# Nanobody replacements against archaeal ribonuclease P protein component 1

Target, ribonuclease P protein component 1 from Archaea: MDLMWRCDDMNIYNSNWLGGNLKVISSADNTLVGRQGLVIDETKKTIMMSENGNQVVLGKASIKFTIDDSDVVIDGALVGQRPENRTHRKYRMA

Starting nanobody (VHH): QVQLVESGGGLVQAGGSLRLSCTASGRTSSIVRMAWFRQAPGKEREFLATVYWDDGSPYYMDSVKGRFTISRDKGKNTVYLQMDSLKPEDTAVYYCTARLKGDPGKNYWGQGTQVTVSS

Modelled complex:
Amino acid sequence: MDLMWRCDDMNIYNSNWLGGNLKVISSADNTLVGRQGLVIDETKKTIMMSENGNQVVLGKASIKFTIDDSDVVIDGALVGQRPENRTHRKYRMA
Amino acid sequence: QVQLVESGGGLVQAGGSLRLSCTASGRTSSIVRMAWFRQAPGKEREFLATVYWDDGSPYYMDSVKGRFTISRDKGKNTVYLQMDSLKPEDTAVYYCTARLKGDPGKNYWGQGTQVTVSS
């Protein structure tokens, strides 16, 4: 049985974000807060989203964000892995 | 919960066309977007295109833009991928996905359908 959403809300940290809607909740660059778009690529350190047809590259470490309006806010500093590793990584429960 | 069933894959010669279909069942009223991915042998899954369920607006990755067309029929709970000008490099298992408003971050996946493009 898969326990993805039960005790720690960590499933969204492991999910495939491509094709999801990203919204920036906080950022070191405050002009990014509230921006959102379709996730179209991910690297170890970045996420690329399409915002109104324009490609925007976000540094993971500098943002906190949601995927698909989740009530779980992802801390970008914790997800600095290549996507294939992030989807299998065991994130520490808080 | 939704279940997704792809169909329409097969063997086609380079330059040919195929139309893939994917029909959703279950909590289909919660679908917000559907998408197509593919996975070639030895490679990671590749995001290809998505369609917004409400208005039918598409997004295409550059690798398929101009050759592939995504569309949907809400009445049939079906998303389509029309693939034209096929190349051997398009050979892969093609997967349909859905994202639902009650399940943020979760992709529901079909079983996939094989597309093989011969030279």
């Amino acid at each position: 049985m898969d326990l993805m959403w039960r005790c720690d809300d960590m499933n969204i940290y492991n999910s495939n974000w491509l094709g999801g809607n990203l919204k920036v909740i906080s950022s070191a660059d405050n002009t990014l807060v509230g921006r959102q778009g379709l996730v179209i690529d991910e690297t170890k350190k970045t996420i690329m989203m399409s915002e109104n047809g324009n490609q925007v590259v976000l540094g993971k470490a500098s943002i906190k964000f949601t995927i698909d309006d989740s009530d779980v806010v992802i801390d970008g500093a914790l997800v600095g892995q290549r996507p294939e590793n992030r989807t299998h990584r065991k994130y520490r429960m808080a | 919960q939704v279940q997704l069933v792809e169909s329409g894959g097969g063997l086609v010669q380079a330059g040919g066309s195929l139309r893939l279909s994917c029909t959703a069942s279950g909590r289909t009223s919660s679908i917000v977007r559907m998408a197509w991915f593919r996975q070639a042998p030895g490679k990671e899954r590749e995001f290809l295109a998505t369609v917004y369920w409400d208005d039918g607006s598409p997004y295409y990755m550059d690798s398929v833009k101009g050759r592939f067309t995504i569309s949907r029929d809400k009445g049939k709970n079906t998303v389509y991928l029309q693939m034209d000008s096929l190349k051997p490099e398009d050979t892969a298992v093609y997967y349909c996905t859905a994202r639902l408003k009650g399940d943020p971050g979760k992709n529901y996946w079909g079983q996939g359908t094989q597309v093989t493009v011969s030279s």

The site combined the target's S15–G20 stretch, a hydrophobic strand patch at L38 and I40, and the loop carrying D68 and S70. Initially, the binder's R33 in CDR1 formed a salt bridge with target D68 and hydrogen-bonded to the target's G19 backbone. CDR2 lay against the strand patch, CDR3 reached both loops, and framework residues F37 and F47 rested on target L18.

Numbering is sequential along each chain, with no antibody numbering scheme, and every replacement was in the binder. All structures and binding effects were computed, and none was measured experimentally.

## Trial 1: R99F

With R99F in place, predicted binding was far weaker than for the starting design. R99 in CDR3 had hydrogen-bonded to the backbone of target N16 and L18, lain against G19 and G20, and formed a salt bridge with D68. Phenylalanine offers neither charge nor side-chain hydrogen bonds, which probably explains why no reliable pose emerged.

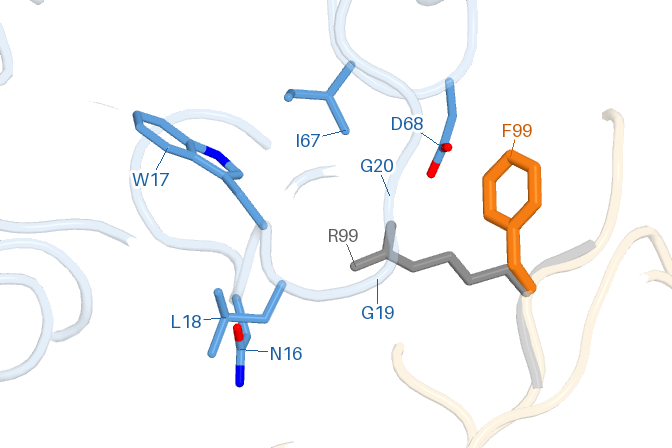
R99F overlaid on the earlier pose near target N16, L18 and D68, with the old side chain gray, the new one orange and target residues blue. The close-ups each come from a single predicted structure, whose polar contacts are dashed; only those that persist from model to model count as bonds in the text.

## Trial 2: G105I

When G105I was applied, binding was expected to weaken sharply against the running best, still the starting design. G105 in CDR3 had hydrogen-bonded through its backbone to target S15 and D68. The variant's placement was uncertain, but a branched side chain may have obstructed that close approach.

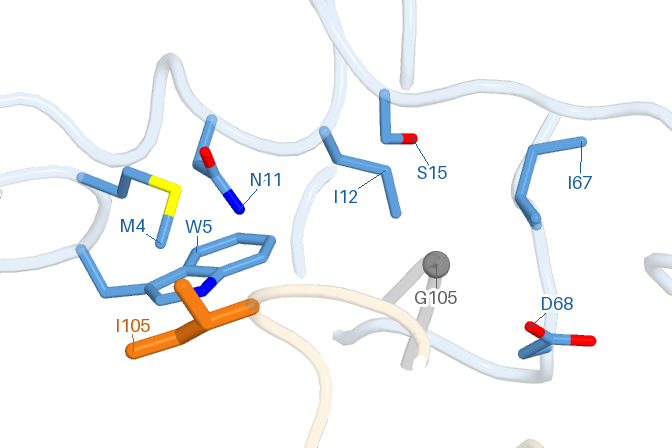
G105I overlaid on the earlier pose near target I12, S15 and D68.

## Trial 3: Y59V

The predicted effect of Y59V was a large decrease in binding. Y59 in CDR2 had covered target L38, I40 and S50. Valine is hydrophobic but probably too short to span that surface, and the complex could not be modelled reliably.

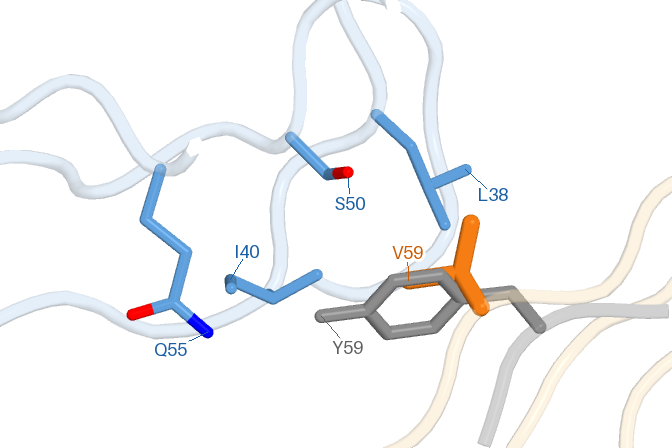
Y59V beside target L38, I40 and S50.

## Trial 4: P104A

With P104A in place, modelled binding fell far below the running best. P104 in CDR3 had rested against target D68 and S70, whereas the variant found no convincing pose. Proline's ring restricts the backbone, so alanine may have loosened the loop as well as removing contact surface.

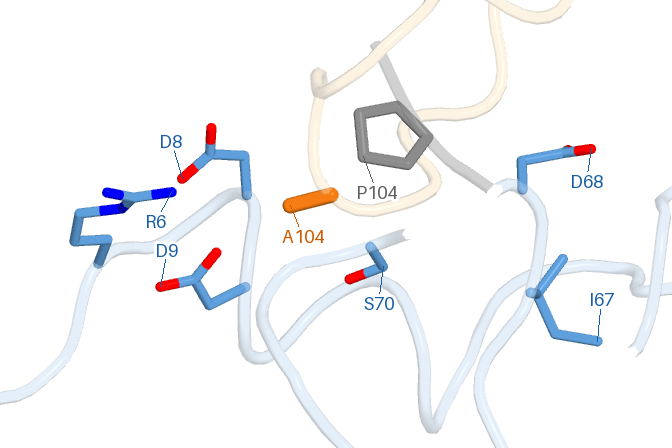
P104A beside target D68 and S70.

## Trial 5: G105F

G105F was expected to weaken binding greatly. It put an aromatic ring where glycine's backbone had met target S15 and D68. No dependable pose resulted, consistent with a shortage of room there.

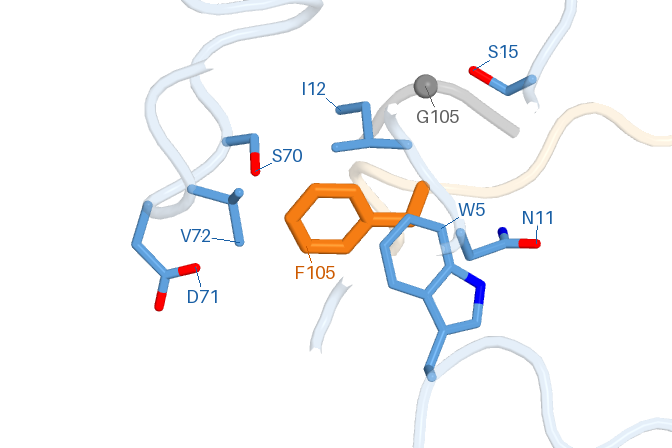
G105F overlaid on the earlier pose near target I12, S15 and S70.

## Trial 6: G105H

For G105H, the computed change in binding was a steep drop. Histidine can form hydrogen bonds, but it apparently could not substitute for glycine's backbone bonds to target S15 and D68. The arrangement of the complex was again unresolved.

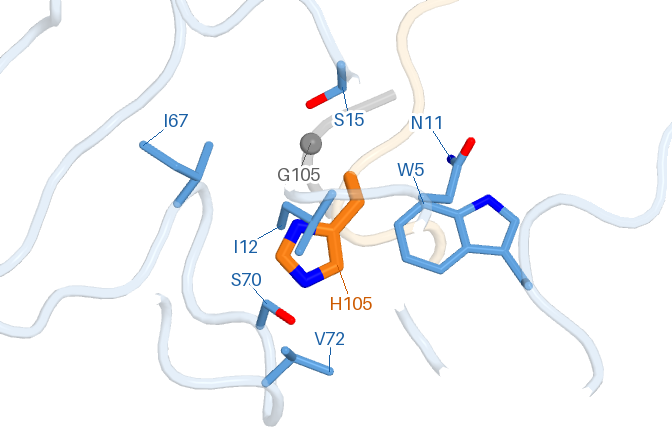
G105H overlaid on the earlier pose near target I12, S15 and I67.

## Trial 7: P104Y

With P104Y in place, predicted binding was much weaker than for the running best. Tyrosine offered more surface than proline had presented to target D68 and S70, yet gave no trustworthy pose. Since both smaller and larger residues had lost ground, proline's shape seemed to matter.

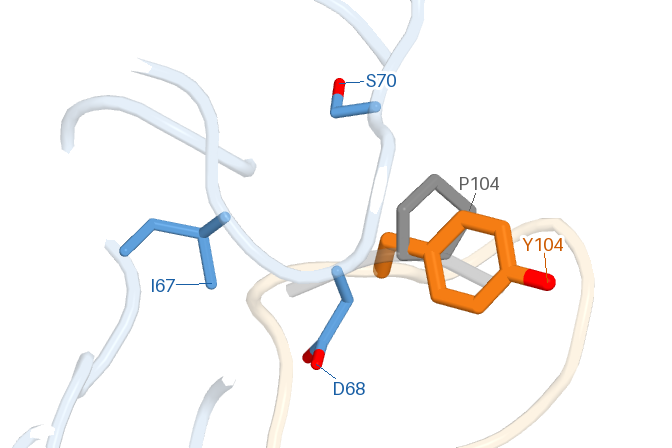
P104Y beside target I67, D68 and S70.

## Trial 8: R99N

When R99N was applied, binding was expected to fall sharply. Asparagine can donate hydrogen bonds, but it is short and neutral. It probably could not link the target's N16 and L18 backbone to D68 as arginine had, and its pose remained uncertain.

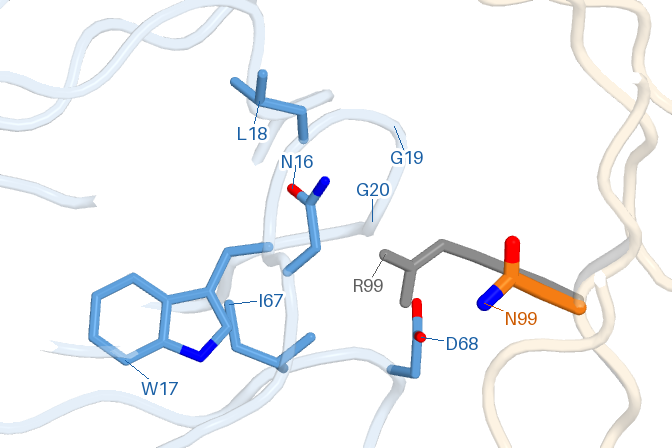
R99N overlaid on the earlier pose near target N16, L18 and D68.

## Trial 9: G105L

The predicted result of G105L was a large loss of binding. Leucine branches farther from the backbone than isoleucine, but it too yielded no reliable complex. Moving the bulk outward apparently did not preserve glycine's fit against target S15 and D68.

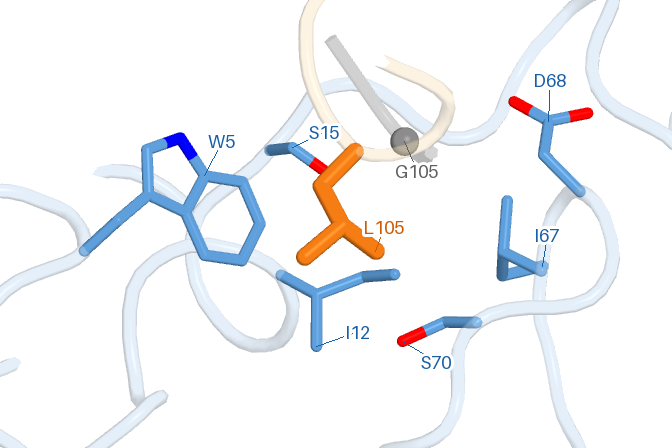
G105L overlaid on the earlier pose near target S15, I67 and D68.

## Trial 10: Y59L

With Y59L in place, computed binding was far below the running best. Leucine is longer than valine and chemically suited to target L38 and I40, yet no settled pose emerged. Tyrosine's flat ring and its reach to target S50 may have mattered more than hydrophobicity alone.

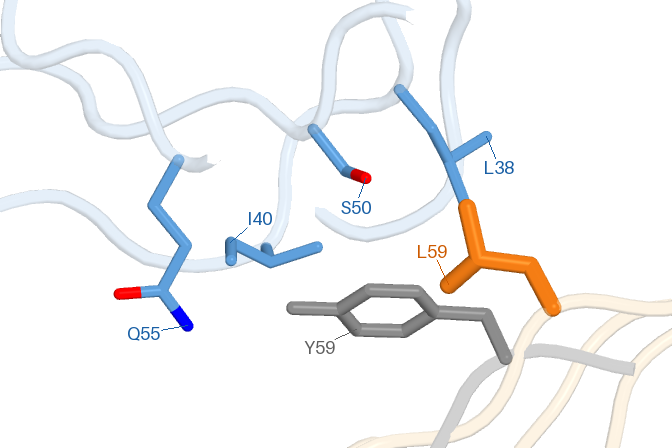
Y59L beside target L38, I40 and S50.

## Trial 11: Y52F

When Y52F was applied, binding was expected to strengthen. Y52 in CDR2 had only grazed target L38, and F52, which lacks the hydroxyl, made no persistent target contact. The contacts did not explain the gain. Y52F was carried forward in the new running best.

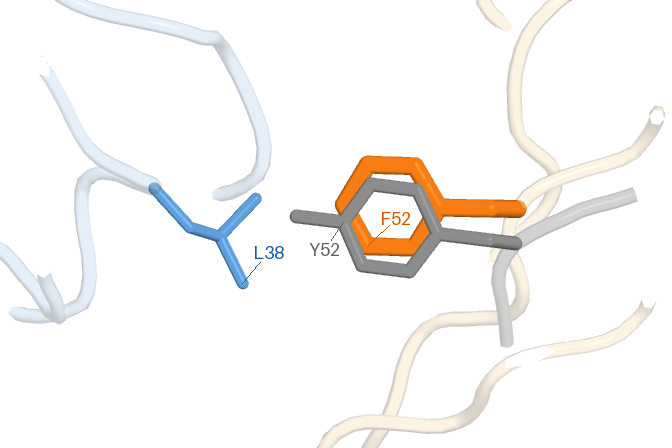
Y52F beside target L38.

## Trial 12: P104Y

For P104Y, now combined with F52, the predicted change from the running best was a large decrease. Proline's contacts with target D68 and S70 again gave way to an uncertain pose, so the CDR2 replacement had not made tyrosine tolerable here.

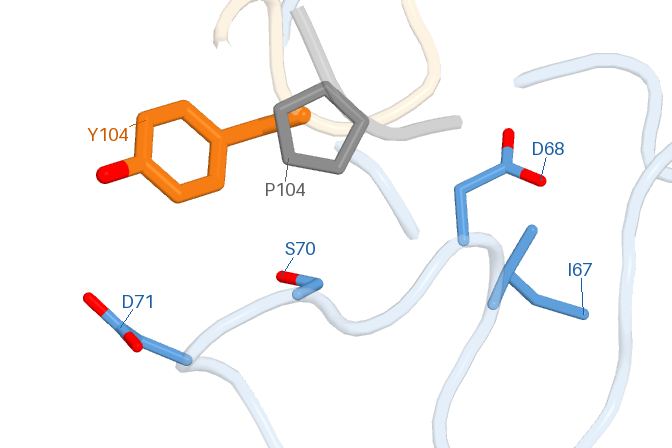
P104Y overlaid on the earlier pose near target D68, S70 and D71.

## Trial 13: G105A

With G105A in place, predicted binding was far weaker than for the running best. Even an added methyl group left the complex without a dependable pose. Glycine's backbone bonds to target S15 and D68 may require very close approach, or backbone angles that other residues adopt poorly.

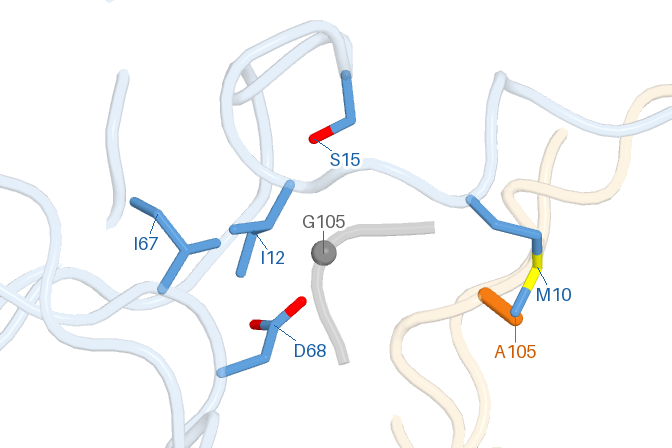
G105A overlaid on the earlier pose near target I12, S15 and D68.

## Trial 14: P104I

P104I was expected to reduce binding sharply. Isoleucine kept a nonpolar side chain where proline had touched target D68 and S70, but could not be placed with confidence. Like alanine and tyrosine, it lacks the backbone ring that presumably shaped this turn.

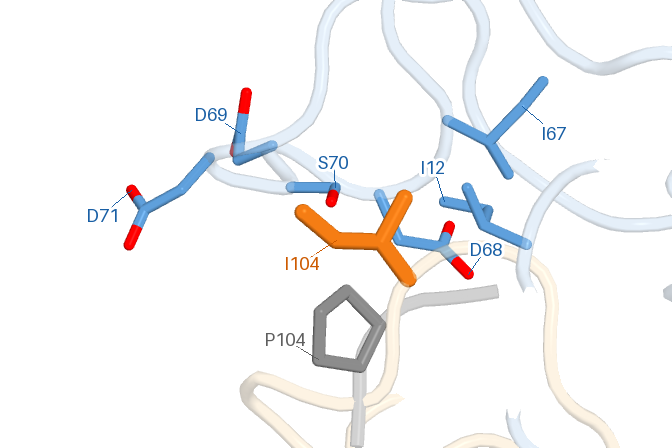
P104I overlaid on the earlier pose near target I67, D68 and S70.

## Trial 15: Y59K

The modelled effect of Y59K was a steep decline in binding. Lysine has length, but brings a flexible, charged chain to the largely nonpolar patch of target L38, I40 and S50. No convincing pose emerged, and all the replacements here suggested a need for tyrosine's broad ring.

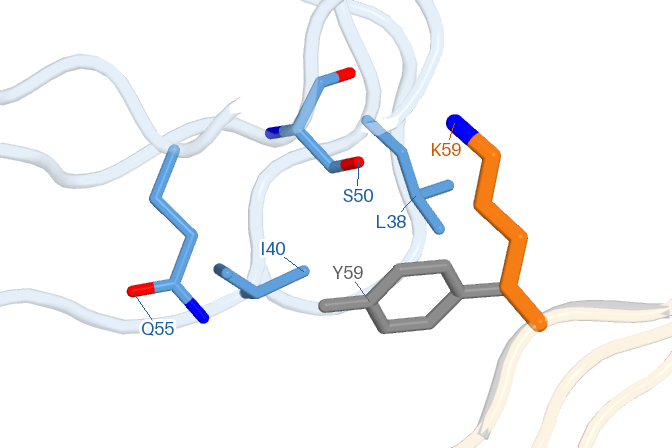
Y59K overlaid on the earlier pose near target L38, I40 and S50.

## Trial 16: D103I

With D103I in place, predicted binding dropped far below the running best. D103 in CDR3 had made no lasting target contact, and the variant's pose was unreliable, so contacts offered no explanation. Aspartate may have supported the loop's conformation.

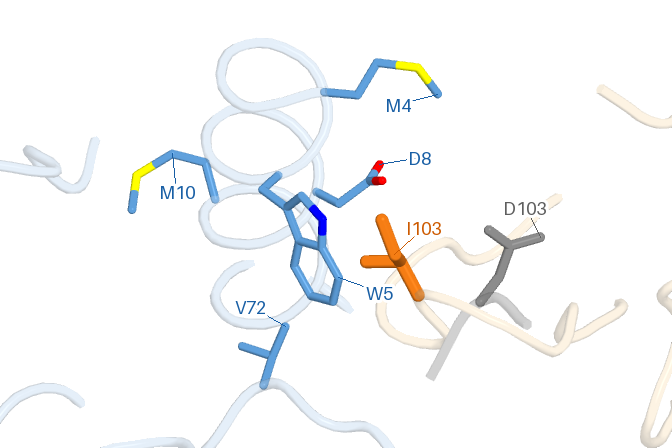
D103I near target W5, D8 and M10.

## Trial 17: R99M

When R99M was applied, binding was expected to weaken greatly. Arginine's backbone-directed hydrogen bonds and salt bridge disappeared, leaving methionine just brushing target D68.

The pose shifted. Binder R33 gained packing against target G19 and D68, but binder F47 lost target I40, P104 lost D68, and G105 lost its hydrogen bond to S15. Together with phenylalanine and asparagine, this suggested that arginine's charged, hydrogen-bonding tip anchored the surrounding interface.

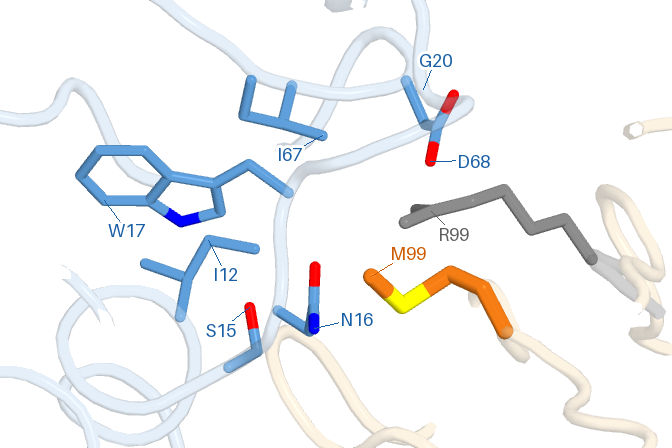
R99M near target N16, G20 and D68.

## Trial 18: K106I

The predicted change for K106I was a large increase in binding. K106 in CDR3 had lain against target C7 and M10, while I106 lay against D8 and M10. A compact nonpolar side chain may have suited the methionine better than flexible, charged lysine.

Elsewhere, binder F37 gained contact with target N16. Binder E44 packed against target E84, although that brought like charges together. K106I joined Y52F in the running best.

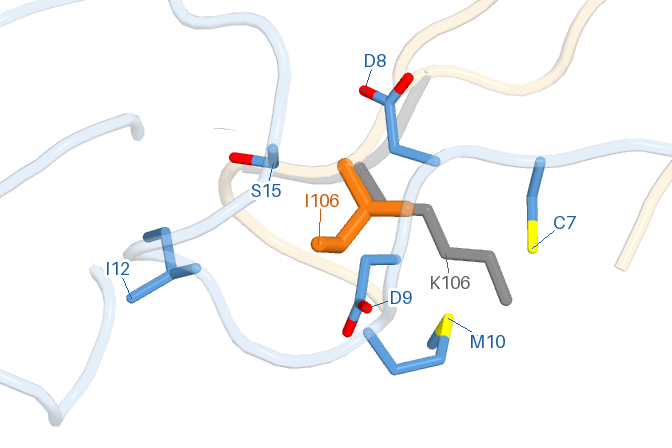
K106I beside target C7, D8 and M10.

## Trial 19: I106Y

With I106Y in place, computed binding was much weaker than for the running best. Isoleucine's packing against target D8 and M10 gave way to an unresolved pose. The rigid ring was perhaps too bulky for a space that had accepted lysine and isoleucine, and I106 was retained.

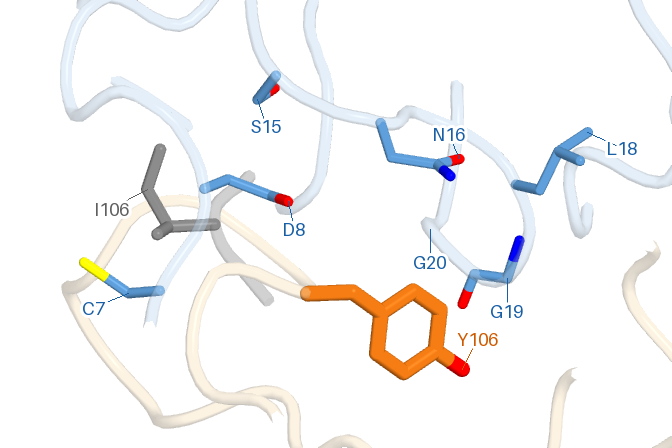
I106Y overlaid on the earlier pose near target C7, D8 and S15.

## Final design

The best design overall carried Y52F and K106I: QVQLVESGGGLVQAGGSLRLSCTASGRTSSIVRMAWFRQAPGKEREFLATVFWDDGSPYYMDSVKGRFTISRDKGKNTVYLQMDSLKPEDTAVYYCTARLKGDPGINYWGQGTQVTVSS

Its interface was modelled with confidence, and its predicted binding was far stronger than at the start. It also engaged the target's N-terminal loop through unchanged residues. Binder N107 and W109 hydrogen-bonded to target D8, W109 paired its backbone with target R6, and Y108 rested on target W5 and C7.

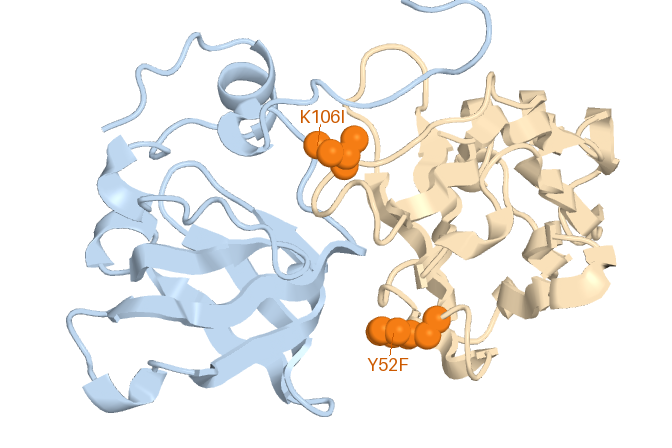
The final complex, with the target pale blue, the binder pale orange and the Y52F and K106I side chains as orange spheres.

## What the target wants from a binder

The predictions favored arginine at binder position 99, linking the target's N16–G19 backbone to D68, alongside R33, which was never varied. They favored proline at 104 and glycine at 105 to bring CDR3 against target S15, D68 and S70, and tyrosine at 59 to cover target L38, I40 and S50. Compact, nonpolar isoleucine was preferred at 106, beside target M10. Phenylalanine at 52 helped without a clear contact-based reason.

The predictions argued against neutral residues at 99, any side chain at 105, loss of the proline at 104, aliphatic or charged residues at 59, and a bulky ring at 106. D103I also cautioned against assuming that a loop residue without target contacts was free to change.